Researcher: The target is a ricin B lectin domain-containing protein, with this sequence: MVNAQSGLTIAVAGGATGNGGLIVQTGGSGRAQQWRVEDVGAGCYQLANAHSGMAMDNPGGSTGNGTQMQQWSFAPGNINQTWCFYEAGGGLYSIRNRASGLLLAVRAGSSGEGDAVQQWAGDPAAPQPSQSWRLVPA

The starting nanobody is: QVQLVESGGGLVQAGGSLRLSCAASGSTSRFLEEGWYRQAPGKQRELVAAIDYKGNIAYADSVKGRFTLSRDNAKNTVYLQMNSLKPEDTAVYYCNVFHLRSYWGQGTQVTVSS

Modeller: Every structure and every change in binding discussed here is a prediction, not a measurement.

Researcher: Numbering straight along each chain, the first step makes Asp52→Glu and Tyr53→Asp in the binder's CDR2 loop, and Phe98→Thr in CDR3. On the target, Asp52 rests against Ala42, Tyr53 against Tyr86, and Phe98 against Arg96, Gly101 and Pro124. What's the likely effect?

Modeller: Likely a large loss in binding, so the start remains the working design. The variant cannot be placed reliably on the target. Removing two aromatic rings probably costs packing surface, though no single substitution can be blamed.

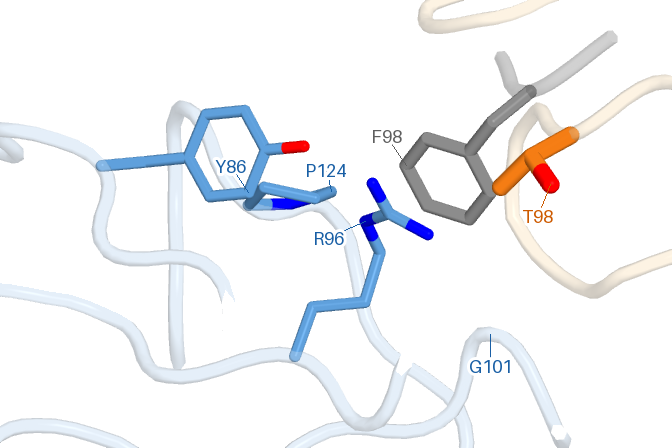
Phe98→Thr, with the old side chain gray, the new one orange, and target residues Tyr86, Arg96, Gly101 and Pro124 blue. Dashes in these pictures mark polar contacts in a single prediction; a bond that most other predictions lack is treated as absent in the text.

Researcher: Next come Leu32→Ile in CDR1, with Leu100→Thr and Ser102→Ala in CDR3. Leu32 lies against target Tyr86 and Pro124, Leu100 meets target Asp123, and Ser102 grazes target Ser100 and Gly101. Verdict?

Modeller: Predicted to be strongly detrimental, and not kept. No dependable binding arrangement emerges. Isoleucine branches closer to the backbone than leucine and may fit poorly against the target's two rings, but its effect is not isolated.

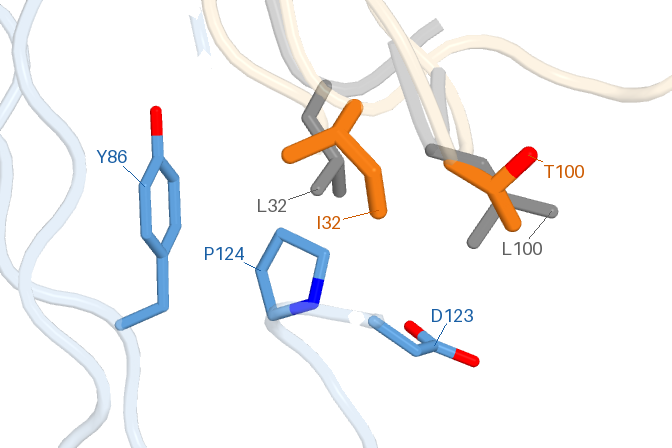
Leu100→Thr and Leu32→Ile beside target Tyr86, Asp123 and Pro124.

Researcher: Glu33 in CDR1 forms salt bridges with target Arg96 and Arg98. In CDR2, Tyr53 meets target Tyr86 and Asn56 brushes target Ala42. With Glu33→Phe, Tyr53→His and Asn56→Ser, does the binder hold on any differently?

Modeller: Yes, it is predicted to lose much of its hold, so the working design stands. Its position on the target becomes uncertain. Phenylalanine has no charge to pair with the arginines, a plausible cause, although the other substitutions may contribute.

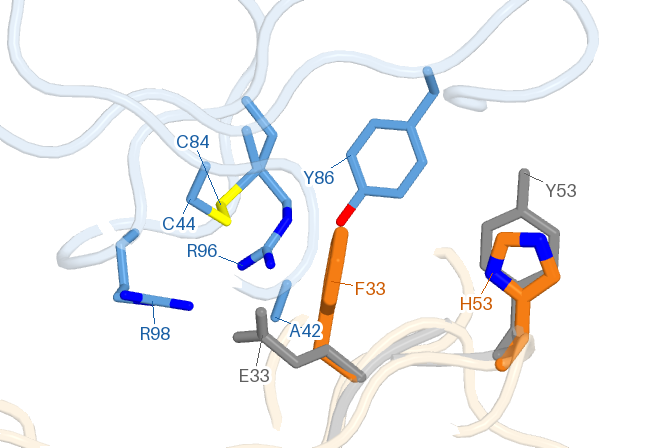
Glu33→Phe and Tyr53→His, overlaid on the working design's pose, near target Tyr86, Arg96 and Arg98.

Researcher: Take Glu33→Arg, Asp52→Asn and Tyr53→Trp, where the old residues meet the target's arginine pair, Ala42 and Tyr86 respectively. Does this variant outperform the working design?

Modeller: No, its predicted binding is far weaker, and it is set aside. There is no trustworthy complex to inspect, but a positive charge facing two arginines would be expected to turn attraction into repulsion. The individual effects remain unresolved.

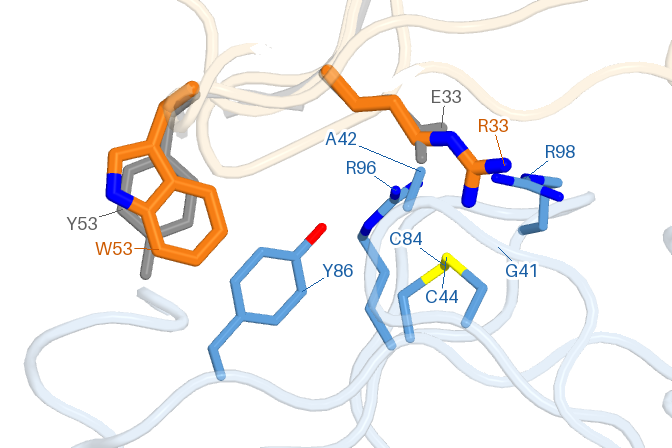
Glu33→Arg and Tyr53→Trp, overlaid on the working design's pose, near target Ala42, Tyr86, Arg96 and Arg98.

Researcher: Does Asp52→Asn alone, at the contact with target Ala42, reduce binding?

Modeller: No, it greatly increases predicted binding, and this becomes the working design. Asn52 still rests against Ala42 and adds a hydrogen bond to its backbone. Asparagine is about the size of aspartate, but its neutral amide can donate a hydrogen bond, which probably suits this target loop better. The previous loss therefore more likely came from Glu33→Arg, Tyr53→Trp or both.

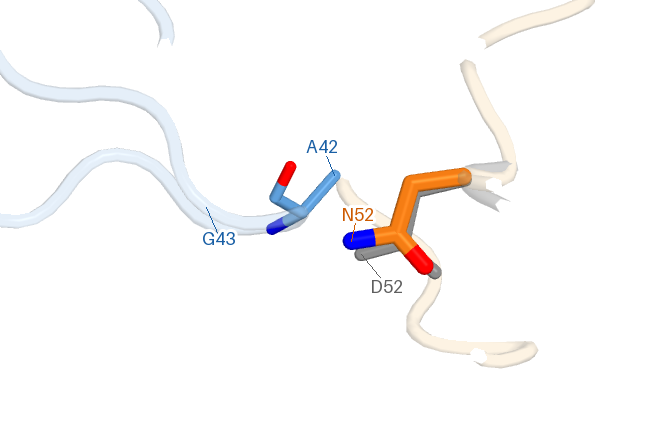
Asp52→Asn beside target Ala42 and Gly43.

Researcher: What's the likely effect of Leu32→Ile, Asn52→Asp and Asn56→Arg? Leu32 contacts target Tyr86 and Pro124, Asn52 has that backbone bond, and Asn56 only skims target Ala42.

Modeller: Likely a large loss in binding, so none is carried forward. Arg56 gains closer contact with Ala42, but Asp52 loses the hydrogen bond, and Ile32 keeps Tyr86 while losing Pro124. Undoing the previous gain may explain much of this, with poorer packing at binder position 32 perhaps adding to it.

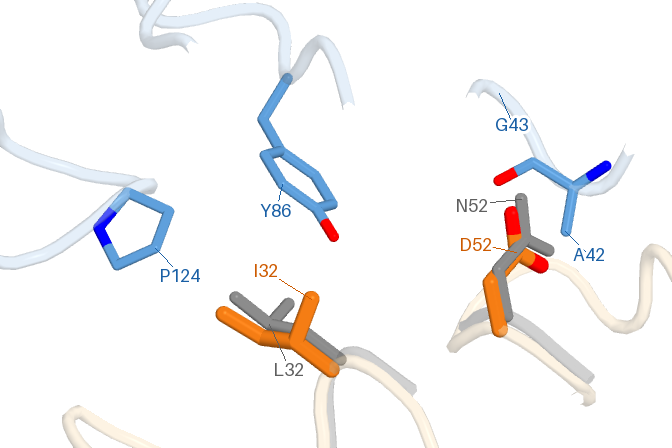
Leu32→Ile and Asn52→Asp with target Ala42, Gly43, Tyr86 and Pro124.

Researcher: Now consider Glu33→His, Asn56→His and Ala58→Glu. Glu33 pairs with the target arginines, Asn56 grazes target Ala42, and Ala58 in CDR2 sits against target Gly41. Verdict?

Modeller: Strongly detrimental in the prediction, and discarded. The binder finds no convincing placement. Histidine is mostly uncharged at neutral pH, so lost salt bridges are again a reasonable suspect, though the CDR2 substitutions could also matter.

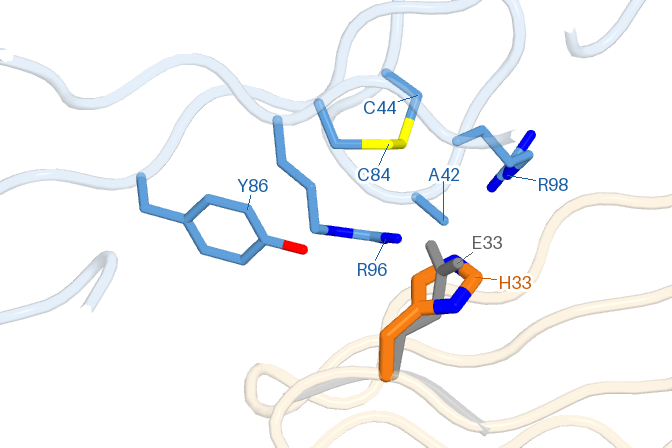
Glu33→His, overlaid on the working design's pose, near target Tyr86, Arg96 and Arg98.

Researcher: Phe31 in CDR1 has no consistent target contact, Leu100 rests on target Asp123, and Ser102 just reaches target Gly101. If we swap in Phe31→Ile, Leu100→Ser and Ser102→Asn, does the hold change?

Modeller: Not really; predicted binding is about the same, and the working design stays. Binder Ser100 trades Asp123 for faint contact with target Gly101, Gly122 and Pro124. Asn102 brushes target Arg96 and the stretch from Arg98 to Gly101. This suggests that a large hydrophobic side chain is dispensable at binder position 100.

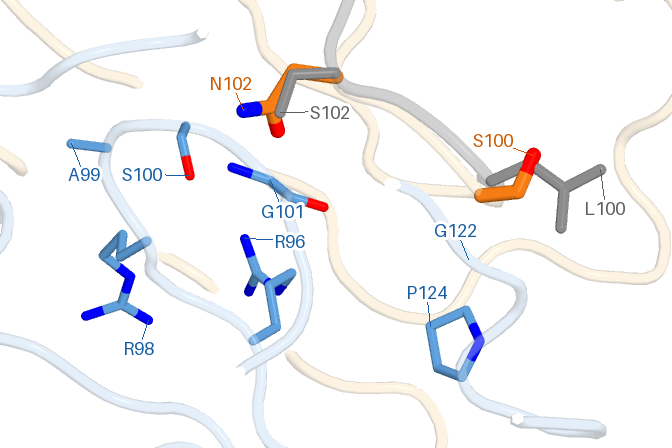
Ser102→Asn and Leu100→Ser near target Arg96, Arg98, Gly101, Gly122 and Pro124.

Researcher: The next step combines Asn56→Arg, Phe98→Tyr and Leu100→Thr. On the target, Asn56 skims Ala42, Phe98 lies against Arg96, Gly101 and Pro124, and Leu100 meets Asp123. Does it outperform the working design?

Modeller: Yes, it is predicted to bind better, and all three are carried forward. Tyr98 keeps the old ring's contacts and also reaches target Tyr86. Thr100 still meets Asp123, while Arg56 only grazes Ala42. Tyrosine's added hydroxyl may extend the fit, and polar threonine may suit an aspartate neighbour, but the credit belongs to the combination.

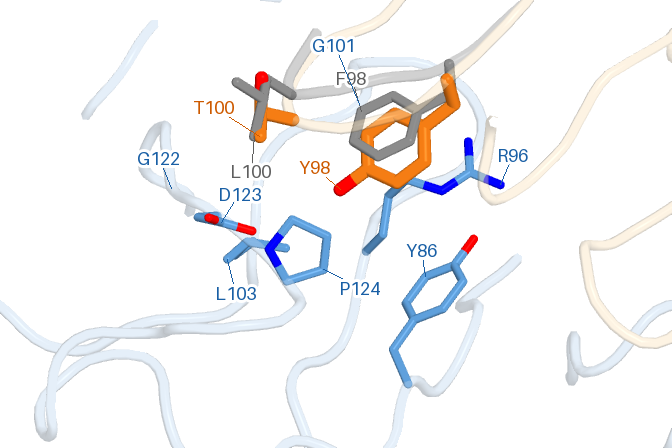
Phe98→Tyr and Leu100→Thr among target Tyr86, Arg96, Gly101, Asp123 and Pro124.

Researcher: His99 in CDR3 makes only glancing contact with target Pro124. Does His99→Ile reduce binding?

Modeller: No, predicted binding holds, and the working design keeps histidine. Ile99 has the same marginal contact, so the added hydrophobicity probably has little target surface to act on.

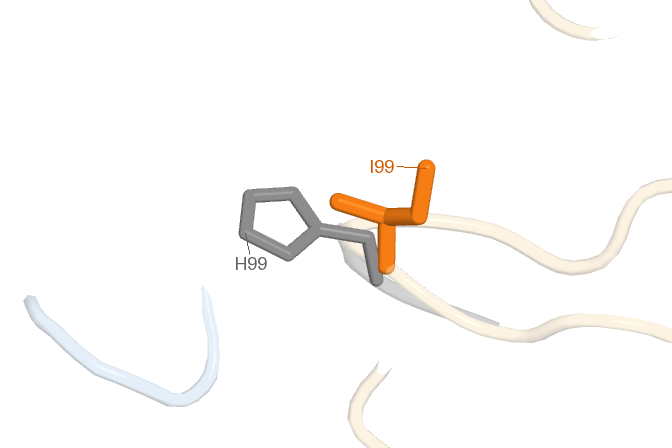
His99→Ile, with no target residue close enough to be drawn.

Researcher: What's the likely effect of Arg56→Trp, Ala58→Asn and His99→Leu? Ala58 sits against target Gly41, while Arg56 and His99 lightly touch target Ala42 and Pro124 respectively.

Modeller: Likely a loss in binding, so they are dropped. Trp56 lies against target Ala42 and Gly43. Asn58 contacts target Val40 and Gly41, and hydrogen bonds to the Val40 backbone and to target Arg98. Leu99 stays peripheral. These richer contacts do not explain the loss.

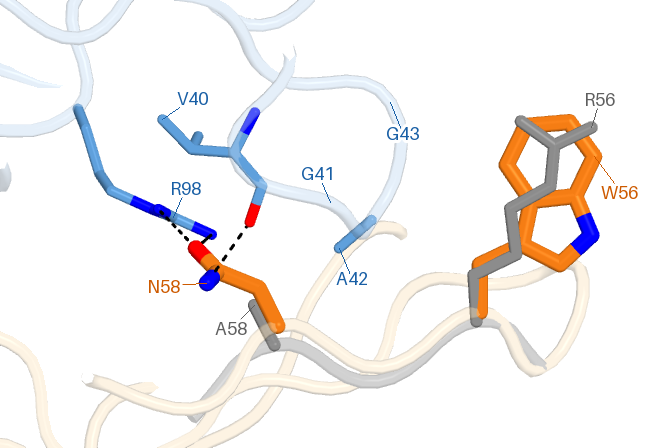
Ala58→Asn and Arg56→Trp with target Val40, Gly41, Ala42, Gly43 and Arg98.

Researcher: Within CDR2, Asn52 bonds to the backbone of target Ala42, Lys54 brushes target Glu87, and Ile57 brushes Ala42. Verdict on Asn52→Ile, Lys54→Arg and Ile57→Leu?

Modeller: Expected to be highly detrimental, and not adopted. The modelled complex is too uncertain to assign contacts. Isoleucine's side chain cannot make the asparagine's hydrogen bond, which makes it a likelier cause than its two conservative companions, without proving it.

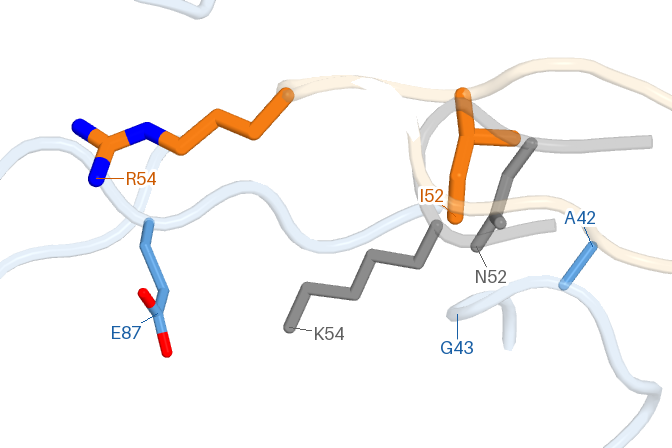
Asn52→Ile and Lys54→Arg near target Ala42, Gly43 and Glu87.

Researcher: Gly55 in CDR2 has no lasting target contact, Ala58 meets target Gly41, and Thr100 meets target Asp123. With Gly55→Asp, Ala58→Val and Thr100→Asn, does the binder hold on differently?

Modeller: Yes, it is predicted to hold on better, and this becomes the working design. Val58 rests against target Ala42 instead of Gly41, and binder Arg56 now settles against Ala42 too. Asn100 keeps the Asp123 contact, and Asp55 still has no steady partner. Snugger packing around the Ala42 loop may be the reason, though the substitutions are not separated.

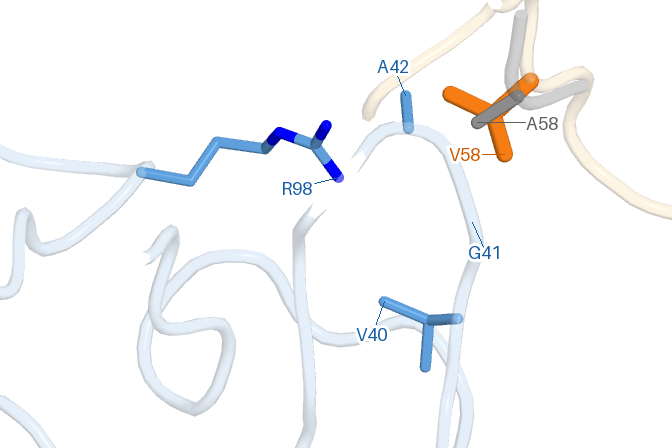
Ala58→Val beside target Val40, Gly41, Ala42 and Arg98.

Researcher: With Arg56 now against target Ala42, does the Arg56→Ile variant outperform the working design?

Modeller: No, they are predicted to perform alike, so arginine stays. Ile56 also lies against Ala42. The contact probably uses the side chain's hydrocarbon portion and does not need a positive charge.

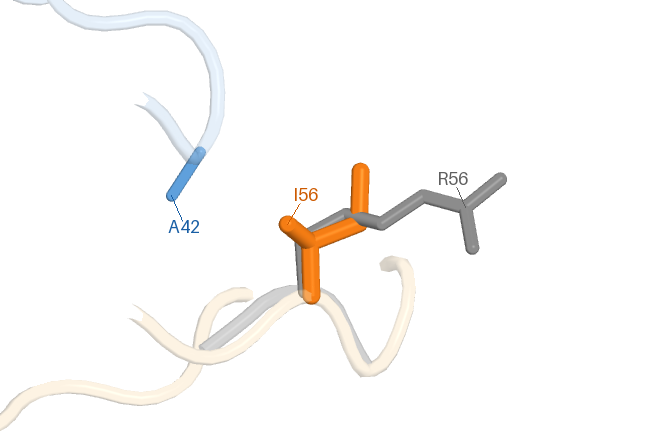
Arg56→Ile beside target Ala42.

Researcher: Glu33 still forms its salt bridges with target Arg96 and Arg98. Does Glu33→Ala reduce binding?

Modeller: Yes, predicted binding falls sharply, and glutamate is retained. No reliable placement survives. Because this substitution comes alone, it ties the loss to binder position 33, most likely because a methyl group can neither reach the arginines nor balance their charge.

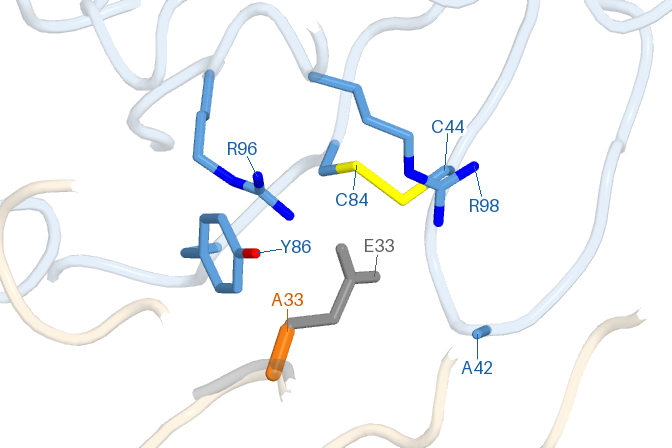
Glu33→Ala, overlaid on the working design's pose, near target Tyr86, Arg96 and Arg98.

Researcher: What's the likely effect of Glu33→Asp, facing those same target arginines?

Modeller: Likely no real change in binding, so the working design keeps Glu33. Asp33 preserves the salt bridges and nestles against target Arg96, while the binder's framework Tyr37 gains a hydrogen bond to target Arg98. Negative charge appears to matter more here than exact side-chain length.

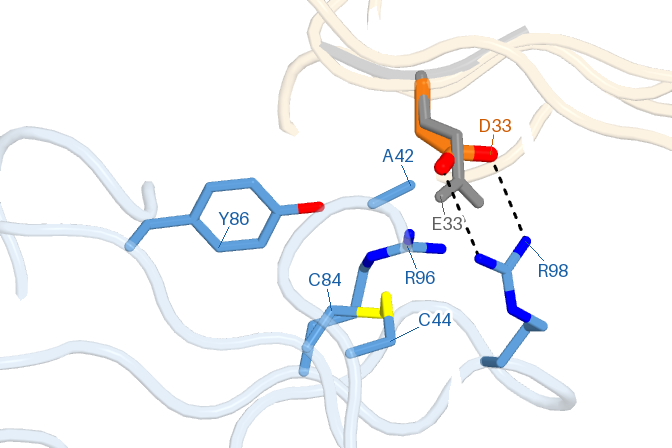
Glu33→Asp near target Tyr86, Arg96 and Arg98.

Researcher: Which design is best overall?

Modeller: The one carrying Asp52→Asn, Gly55→Asp, Asn56→Arg, Ala58→Val, Phe98→Tyr and Leu100→Asn relative to the start. It is predicted to bind far better than the starting nanobody, with a confidently modelled interface. Its sequence is: QVQLVESGGGLVQAGGSLRLSCAASGSTSRFLEEGWYRQAPGKQRELVAAINYKDRIVYADSVKGRFTLSRDNAKNTVYLQMNSLKPEDTAVYYCNVYHNRSYWGQGTQVTVSS

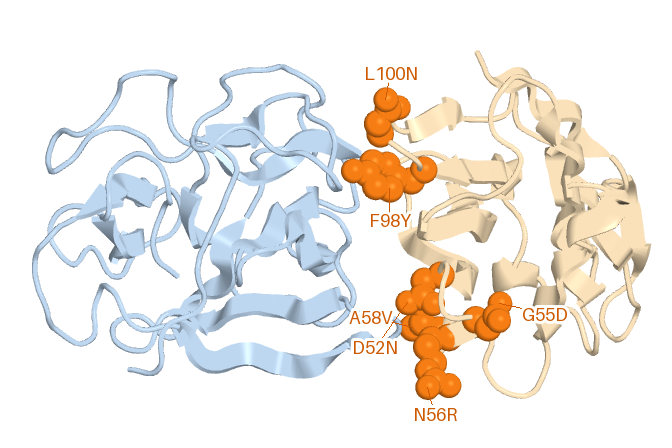
The whole final complex, with the target pale blue, the binder pale orange, and side chains that differ from the start as orange spheres.

Researcher: What does this target want from a binder?

Modeller: Most clearly, the predictions favor an acid at binder position 33, glutamate or aspartate, to pair with target Arg96 and Arg98, and asparagine at 52 to hydrogen bond with the backbone of target Ala42. Single substitutions support both.

Combined substitutions give weaker support for Leu32, Tyr53 and Tyr98 in the binder, which together cover the target's Tyr86 and Pro124 patch. Against target Ala42, the favored arrangement has valine at 58 with arginine or isoleucine at 56. Binder position 100 accepts a modest polar side chain beside target Asp123, and position 99 seems to contribute little. In the framework, Tyr37 rests against target Ile79 and Arg98 and Gln44 hydrogen bonds to target Asn78, though neither is varied.

The predictions argue against removing or reversing the charge at binder position 33 and giving up the amide at 52. More tentatively, they discourage isoleucine at 32, replacing Tyr53, or losing the ring at 98. They also caution against adding contacts for their own sake, since a variant that touches more of the target's Ala42 loop can still be predicted to bind worse.